The surface covered by the binder was a stretch of β-sheet on a cyclic nucleotide-binding domain-containing protein from Candidatus Saccharibacteria. It comprised an exposed strand edge and the adjoining face, where nonpolar side chains lay among polar and charged ones. All structures and binding outcomes described here were computed, and none was measured.

Target sequence: MTNTTINKEVSVTRLGFKKNMTVYPQQVEFDGSTINFIDAGISCIVRSGERIAQIFTLTDGRSEFRLRSDNNGGAWTLLSISA

Starting sequence of the 94-residue minibinder: PRRYLGPFEATFTFPDGEIVVLPIEDYEDEDEDGRTVLINHVPVPADSPRAIEAAEALFGVLTRLLPDAIRATERVEPDDEPGHVRFVLTFVLR

Predicted starting complex, target first:
């Protein structure tokens, strides 16, 4: 297993919807390539007072990707890739 | 002495839509070199596979939220509440 730290902004090019009608990034563009996630993965909201961070753990069927939602969903950061 | 920083929580939503809320007790300490050490106690029911899965995922989440940490460790110990285990997530900051 290899875990690679990325910490770079990505563009979400398609949103998916969970059964509870919340959204997740289904498709992102990174480094000239398109990555398609096969399901909604695991999302986590960490809340401490008014501070909120949201992390998505998603897979394209081959690798695991961790993304952080920034600016209330206005920007996205790819934190890491695990293969 | 260890200083209590207060509770926070992490809400996990799994692919099937199941939601698990983990309470986290956050403490601050100092190591022998003067570095800040963050200590997170996460009690979970020992008989809940989903809660255990969430607690294991929480370590990865917090590690990515604390990029200045020079060391991150995870251990599991018995909790004071019967039928629970406690995940202890420790981060030593630069």
């Amino acid at each position: 297993m290899t875990n690679t730290t990325i910490n770079k902004e990505v563009s979400v090019t398609r949103l998916g919807f969970k059964k509870n009608m919340t959204v997740y990034p289904q498709q992102v563009e990174f480094d000239g390539s398109t990555i398609n996630f096969i399901d909604a993965g695991i999302s986590c909201i960490v809340r401490s007072g008014e501070r909120i961070a949201q992390i998505f753990t998603l897979t394209d069927g081959r690798s695991e990707f961790r993304l952080r939602s920034d600016n209330n969903g206005g920007a996205w950061t790819l934190l890491s890739i695990s293969a | 002495p260890r200083r209590y920083l207060g509770p926070f929580e992490a809400t996990f939503t799994f692919p099937d839509g199941e939601i698990v809320v983990l309470p986290i007790e956050d403490y601050e300490d100092e190591d022998e070199d003067g570095r800040t050490v963050l200590i997170n106690h996460v009690p979970v029911p020992a008989d809940s596979p989903r809660a255990i899965e969430a607690a294991e995922a929480l370590f990865g989440v917090l590690t990515r939220l604390l990029p200045d940490a020079i060391r991150a460790t995870e251990r599991v110990e018995p909790d004071d509440e019967p039928g629970h285990v406690r995940f202890v997530l420790t981060f030593v900051l630069r």

The binder's first strand paired with the target's edge, with backbone hydrogen bonds from Glu9, Thr11 and Thr13 to target Arg47, Ile45 and Ser43, respectively. Its first helix lay across the sheet face. Each substitution was made in, and compared with, the working design, meaning the best variant up to that point.

In round 1, predicted engagement of the target by the F12W variant waned sharply. Binder Phe12, in the pairing strand, had rested against target Ile42 and Cys44, whereas the tryptophan variant could not be placed reliably. The larger indole may have been difficult to accommodate between the paired strands.

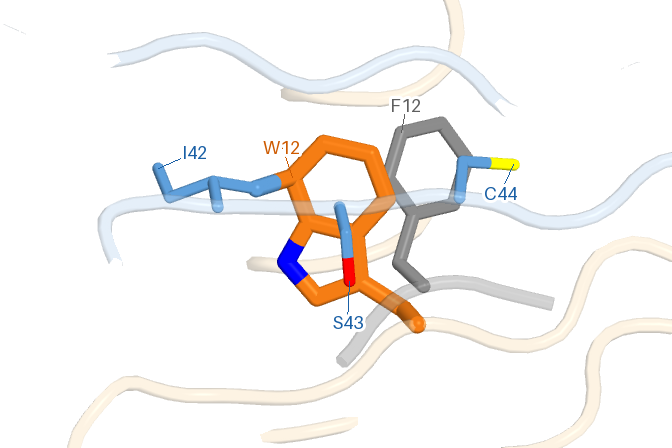
F12W is shown with the old side chain in gray, the new one in orange, and target Ile42, Ser43 and Cys44 in blue. These views use one predicted model apiece and draw its polar contacts as dashes; the text goes by what most predictions agree on, which may be fewer bonds.

In round 2 of the computational screen, P15L was predicted to weaken binding greatly. Binder Pro15, in the loop just after the strand, had lain against target Gly41, and with leucine no dependable binding mode emerged. Proline probably suited this spot because it is compact and restrains the backbone.

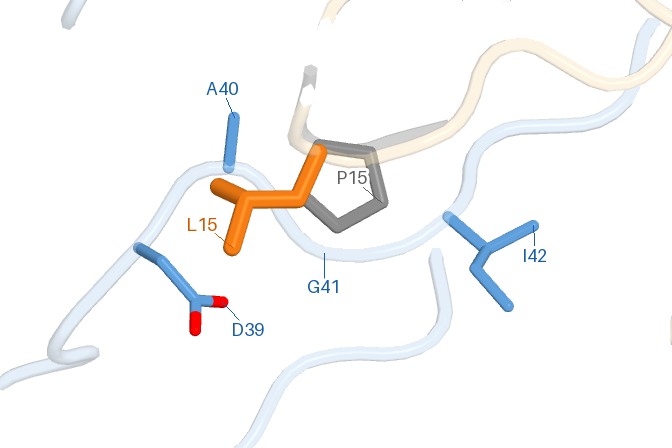
P15L is shown beside target Asp39, Ala40, Gly41 and Ile42.

Round 3 tried F12D; modelled binding dropped steeply. The ring that had met target Ile42 and Cys44 was gone, and the arrangement of the complex became uncertain. A short carboxylate offers little nonpolar surface and is costly to remove from water, which plausibly accounted for the loss.

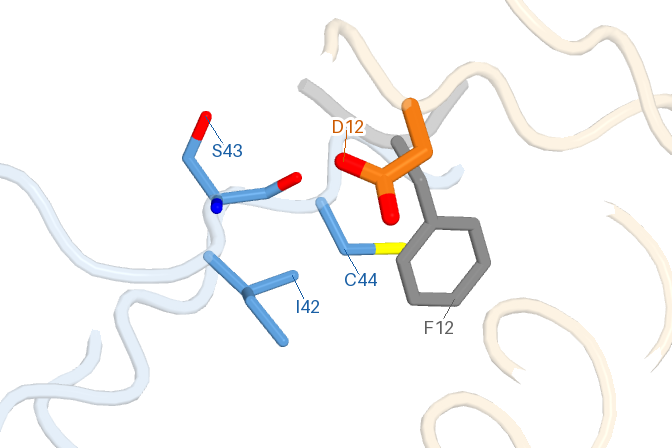
The F12D variant is overlaid on the earlier design's pose, with target Ile42, Ser43 and Cys44.

In round 4, computed engagement by the T11I variant waned. Binder Thr11 had paired through its backbone with target Ile45, but the variant had no well-defined position on the target. Isoleucine retains both the backbone groups and the β-branching, so that contact alone did not explain the result.

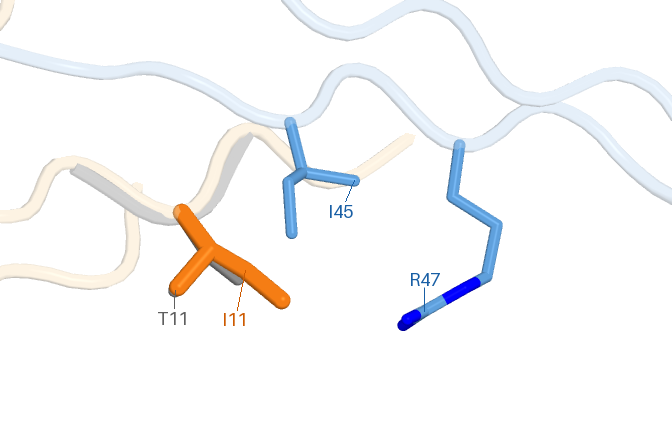
T11I is shown with target Ile45 and Arg47.

In round 5, T11Q was predicted to weaken binding. The pairing with target Ile45 again gave way to an uncertain placement. Since neither a nonpolar branched residue nor a longer polar one matched threonine, its combination of small size, branching and a hydroxyl may have mattered.

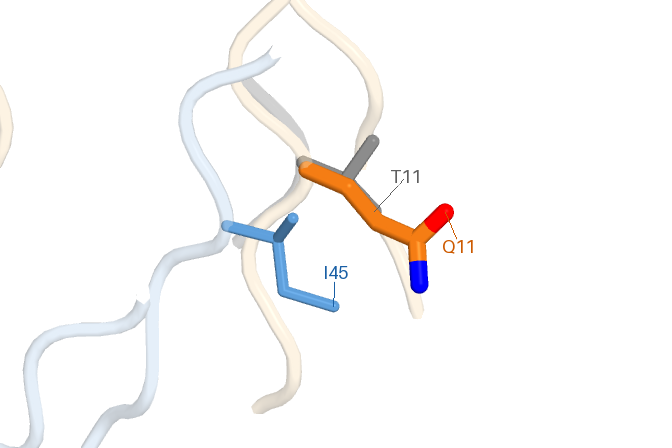
T11Q is shown next to target Ile45.

Round 6 tried A57E; binding rose markedly, according to the model. Binder Ala57, in the first helix, had only grazed target Arg66. Glutamate formed a salt bridge with that arginine, hydrogen-bonded to target Thr57, and packed against target Ile42 and Thr57. These gains apparently outweighed the loss of contact between binder Phe12 and target Ile42, and between binder Leu65 and target Val46. A57E entered the working design.

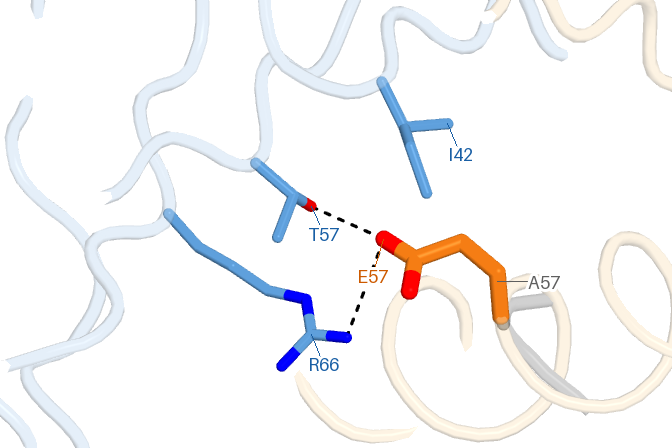
A57E is shown with target Ile42, Thr57 and Arg66.

In round 7, predicted engagement by the E57R variant declined. Arginine kept the contact with target Ile42 and found a salt bridge to target Glu64, but gave up glutamate's interactions with target Thr57 and Arg66. Elsewhere, binder Leu65 regained target Val46, while binder Arg64 came close to the like-charged target Arg66. The new ion pair seemed insufficient compensation.

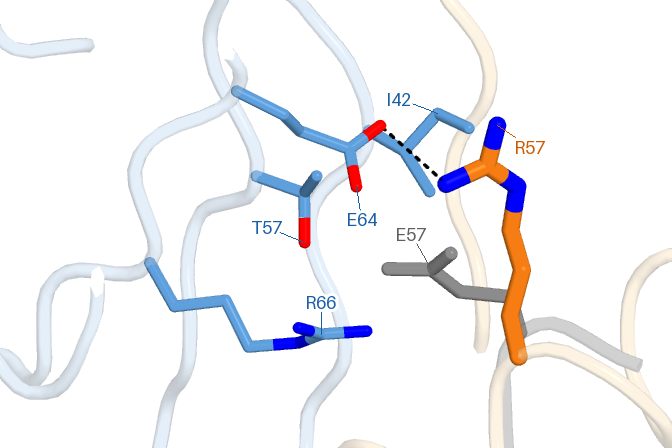
E57R is shown among target Ile42, Thr57, Glu64 and Arg66.

In round 8, the screen predicted that A10F would weaken binding severely. Binder Ala10, in the pairing strand, had made only glancing contact with target Cys44, Ile45 and Val46, and phenylalanine left no credible docked arrangement. Alanine's light contact probably did not signify room for a ring.

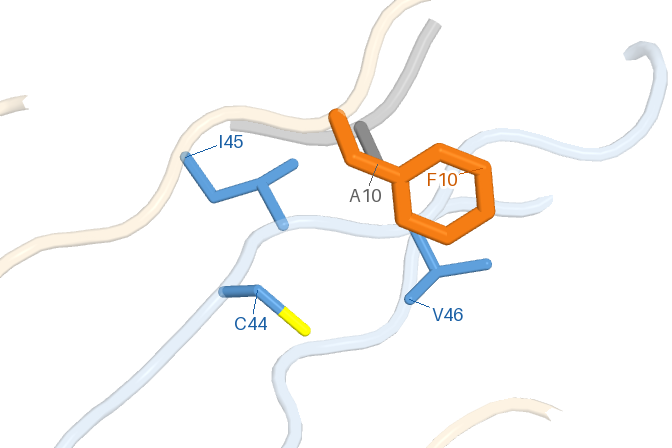
A10F is shown with target Cys44, Ile45 and Val46.

Round 9 tried A10V; modelled binding fell sharply. Valine packed against target Cys44 more fully than alanine had, but binder Phe8 lost contact with target Ser48, and binder Glu9 lost its backbone hydrogen bond to target Arg47. Even modest added bulk appeared to pry that end of the strand away.

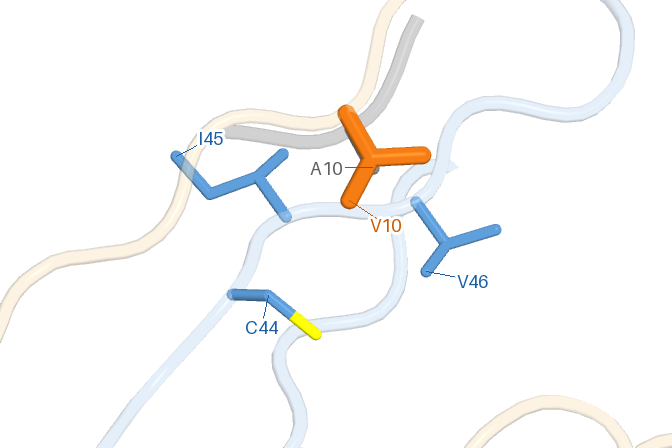
A10V is shown alongside target Cys44, Ile45 and Val46.

In round 10, computed engagement by the E57F variant waned greatly. Phenylalanine still lay against target Ile42 and Thr57, but could supply neither the hydrogen bond to Thr57 nor the salt bridge to Arg66. Together with the milder penalty for arginine, this suggested that polar interactions, more than packing alone, gave the position its value.

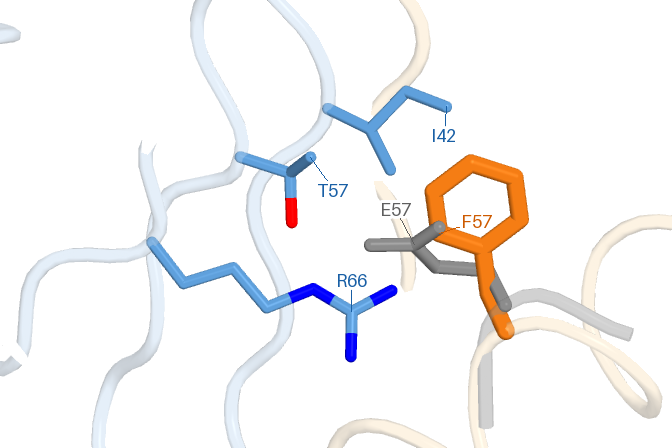
E57F is shown with target Ile42, Thr57 and Arg66.

In round 11, F8A was predicted to strengthen binding. Binder Phe8, early in the pairing strand, had contacted target Ser48, and alanine did the same. The contacts did not explain the gain, although a smaller residue may have let the strand settle more easily. F8A was carried forward with A57E.

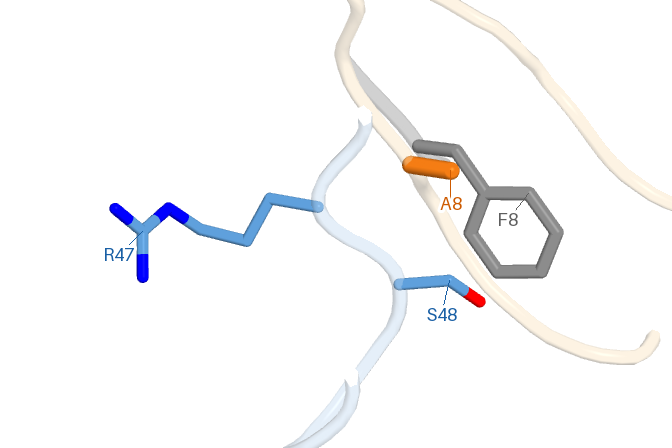
F8A is shown near target Arg47 and Ser48.

Round 12 tried L65M; binding dropped in the model. At this position in the binder's helix, methionine touched the same target residues as leucine, Ala53 and Ile55. The cause was therefore unclear, though the branched, less flexible leucine may have fitted this nonpolar patch better.

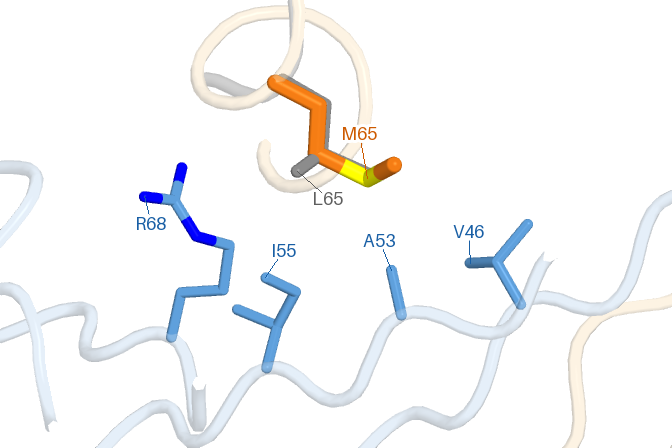
L65M is shown with target Val46, Ala53, Ile55 and Arg68.

In round 13, predicted engagement by the F14Q variant diminished greatly. Binder Phe14, at the end of the strand, had covered target Ile42, whereas glutamine merely brushed Gly41 and Ile42. Binder Glu57 also lost its packing against target Ile42 and Thr57, suggesting that the ring supported a cluster joining strand, helix and target.

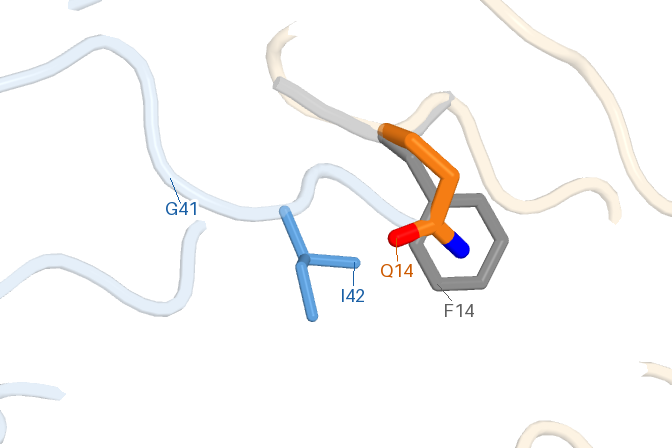
F14Q is shown beside target Gly41 and Ile42.

In round 14 of the screen, R64A was predicted to strengthen binding. Binder Arg64, in the helix, had hydrogen-bonded to target Thr5 and lain against target Arg66, Leu79 and Ser80. Alanine retained only Arg66 and Leu79, and binder Leu65 lost contact with target Ala53. Removing a positive charge beside target Arg66 may have been worth more than the forfeited contacts. R64A joined F8A/A57E in the working design.

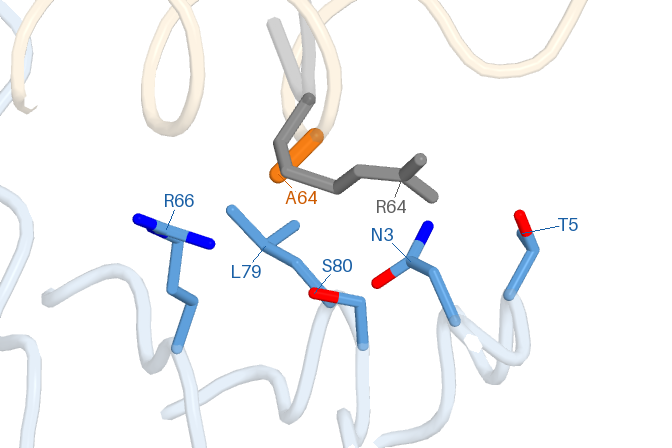
R64A is shown with target Asn3, Thr5, Arg66, Leu79 and Ser80.

Round 15 tried P7D; modelled binding held about steady. Both proline and aspartate, near the start of the binder's strand, only skimmed target Ser48. The added charge probably remained in solvent, and the substitution was not retained.

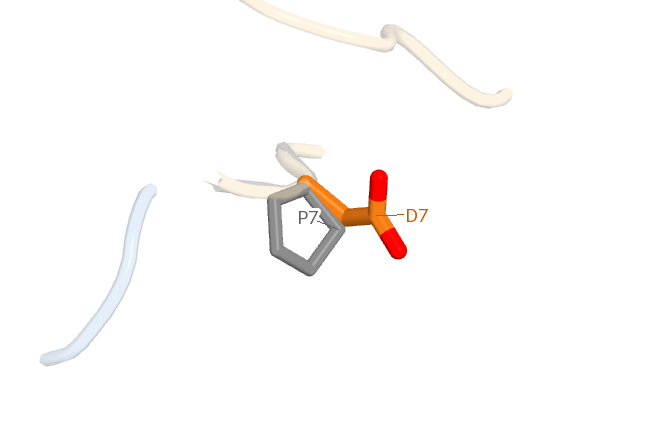
P7D is shown with no target residue close enough to be drawn.

In round 16, computed engagement by the P7L variant persisted essentially unchanged. Proline's marginal contact with target Ser48 disappeared, and leucine found no consistent partner. Tolerance of both charged and nonpolar residues implied a peripheral position, and the working design kept Pro7.

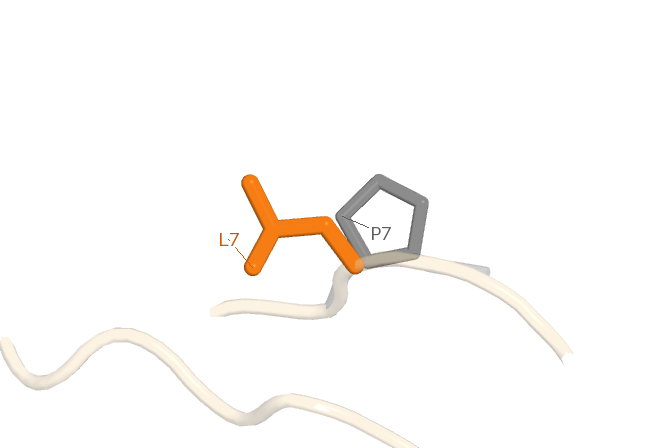
P7L is shown on the binder, without any target residue in drawing range.

In round 17, F12Y was predicted to weaken binding greatly. Binder Phe12 had contacted target Cys44, and tyrosine reached both Cys44 and Ile42, but binder Val61 lost its hold on target Cys44. The added hydroxyl may have disturbed the packing between strand and helix. With the tryptophan and aspartate results, this pointed to a snug, nonpolar site.

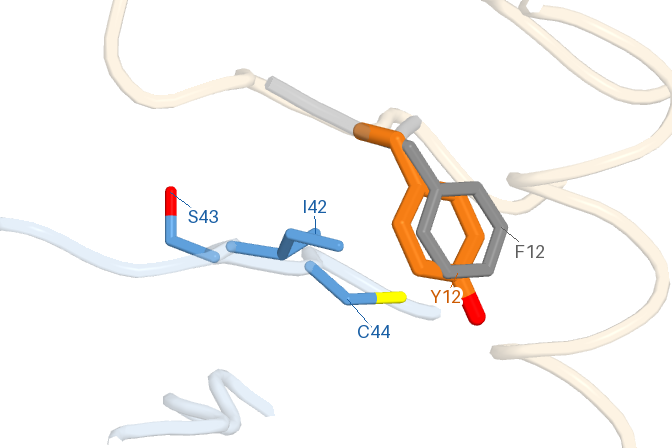
F12Y is shown with target Ile42, Ser43 and Cys44.

The best design overall was F8A/A57E/R64A, which ranked far above the start and had a confidently predicted interface.

Its sequence was: PRRYLGPAEATFTFPDGEIVVLPIEDYEDEDEDGRTVLINHVPVPADSPRAIEAAEELFGVLTALLPDAIRATERVEPDDEPGHVRFVLTFVLR

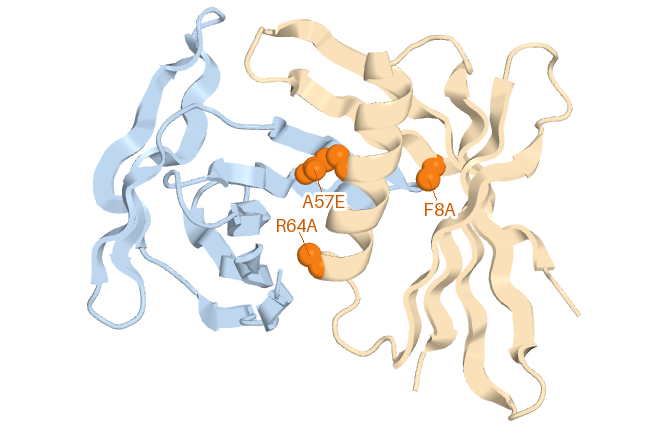
The whole final complex is shown with the target in pale blue, the binder in pale orange and the F8A/A57E/R64A side chains as orange spheres.

Against this target, the predictions favored a binder strand whose backbone paired at positions 9, 11 and 13 with target Arg47, Ile45 and Ser43. Along it they preferred alanine at 8 and 10, threonine at 11, and phenylalanine at 12 and 14 over target Cys44 and Ile42, followed by Pro15 against target Gly41. Position 7 tolerated both replacements tried. On the binder's helix, they favored glutamate at 57 to meet target Thr57 and Arg66, a small neutral residue at 64, and nonpolar contact with target Ile55 from Leu65 and from Val61, which was not varied. They disfavored added bulk at 10, larger or more polar residues at 12, loss of the ring at 14 or 15, methionine at 65, and positive charge near target Arg66.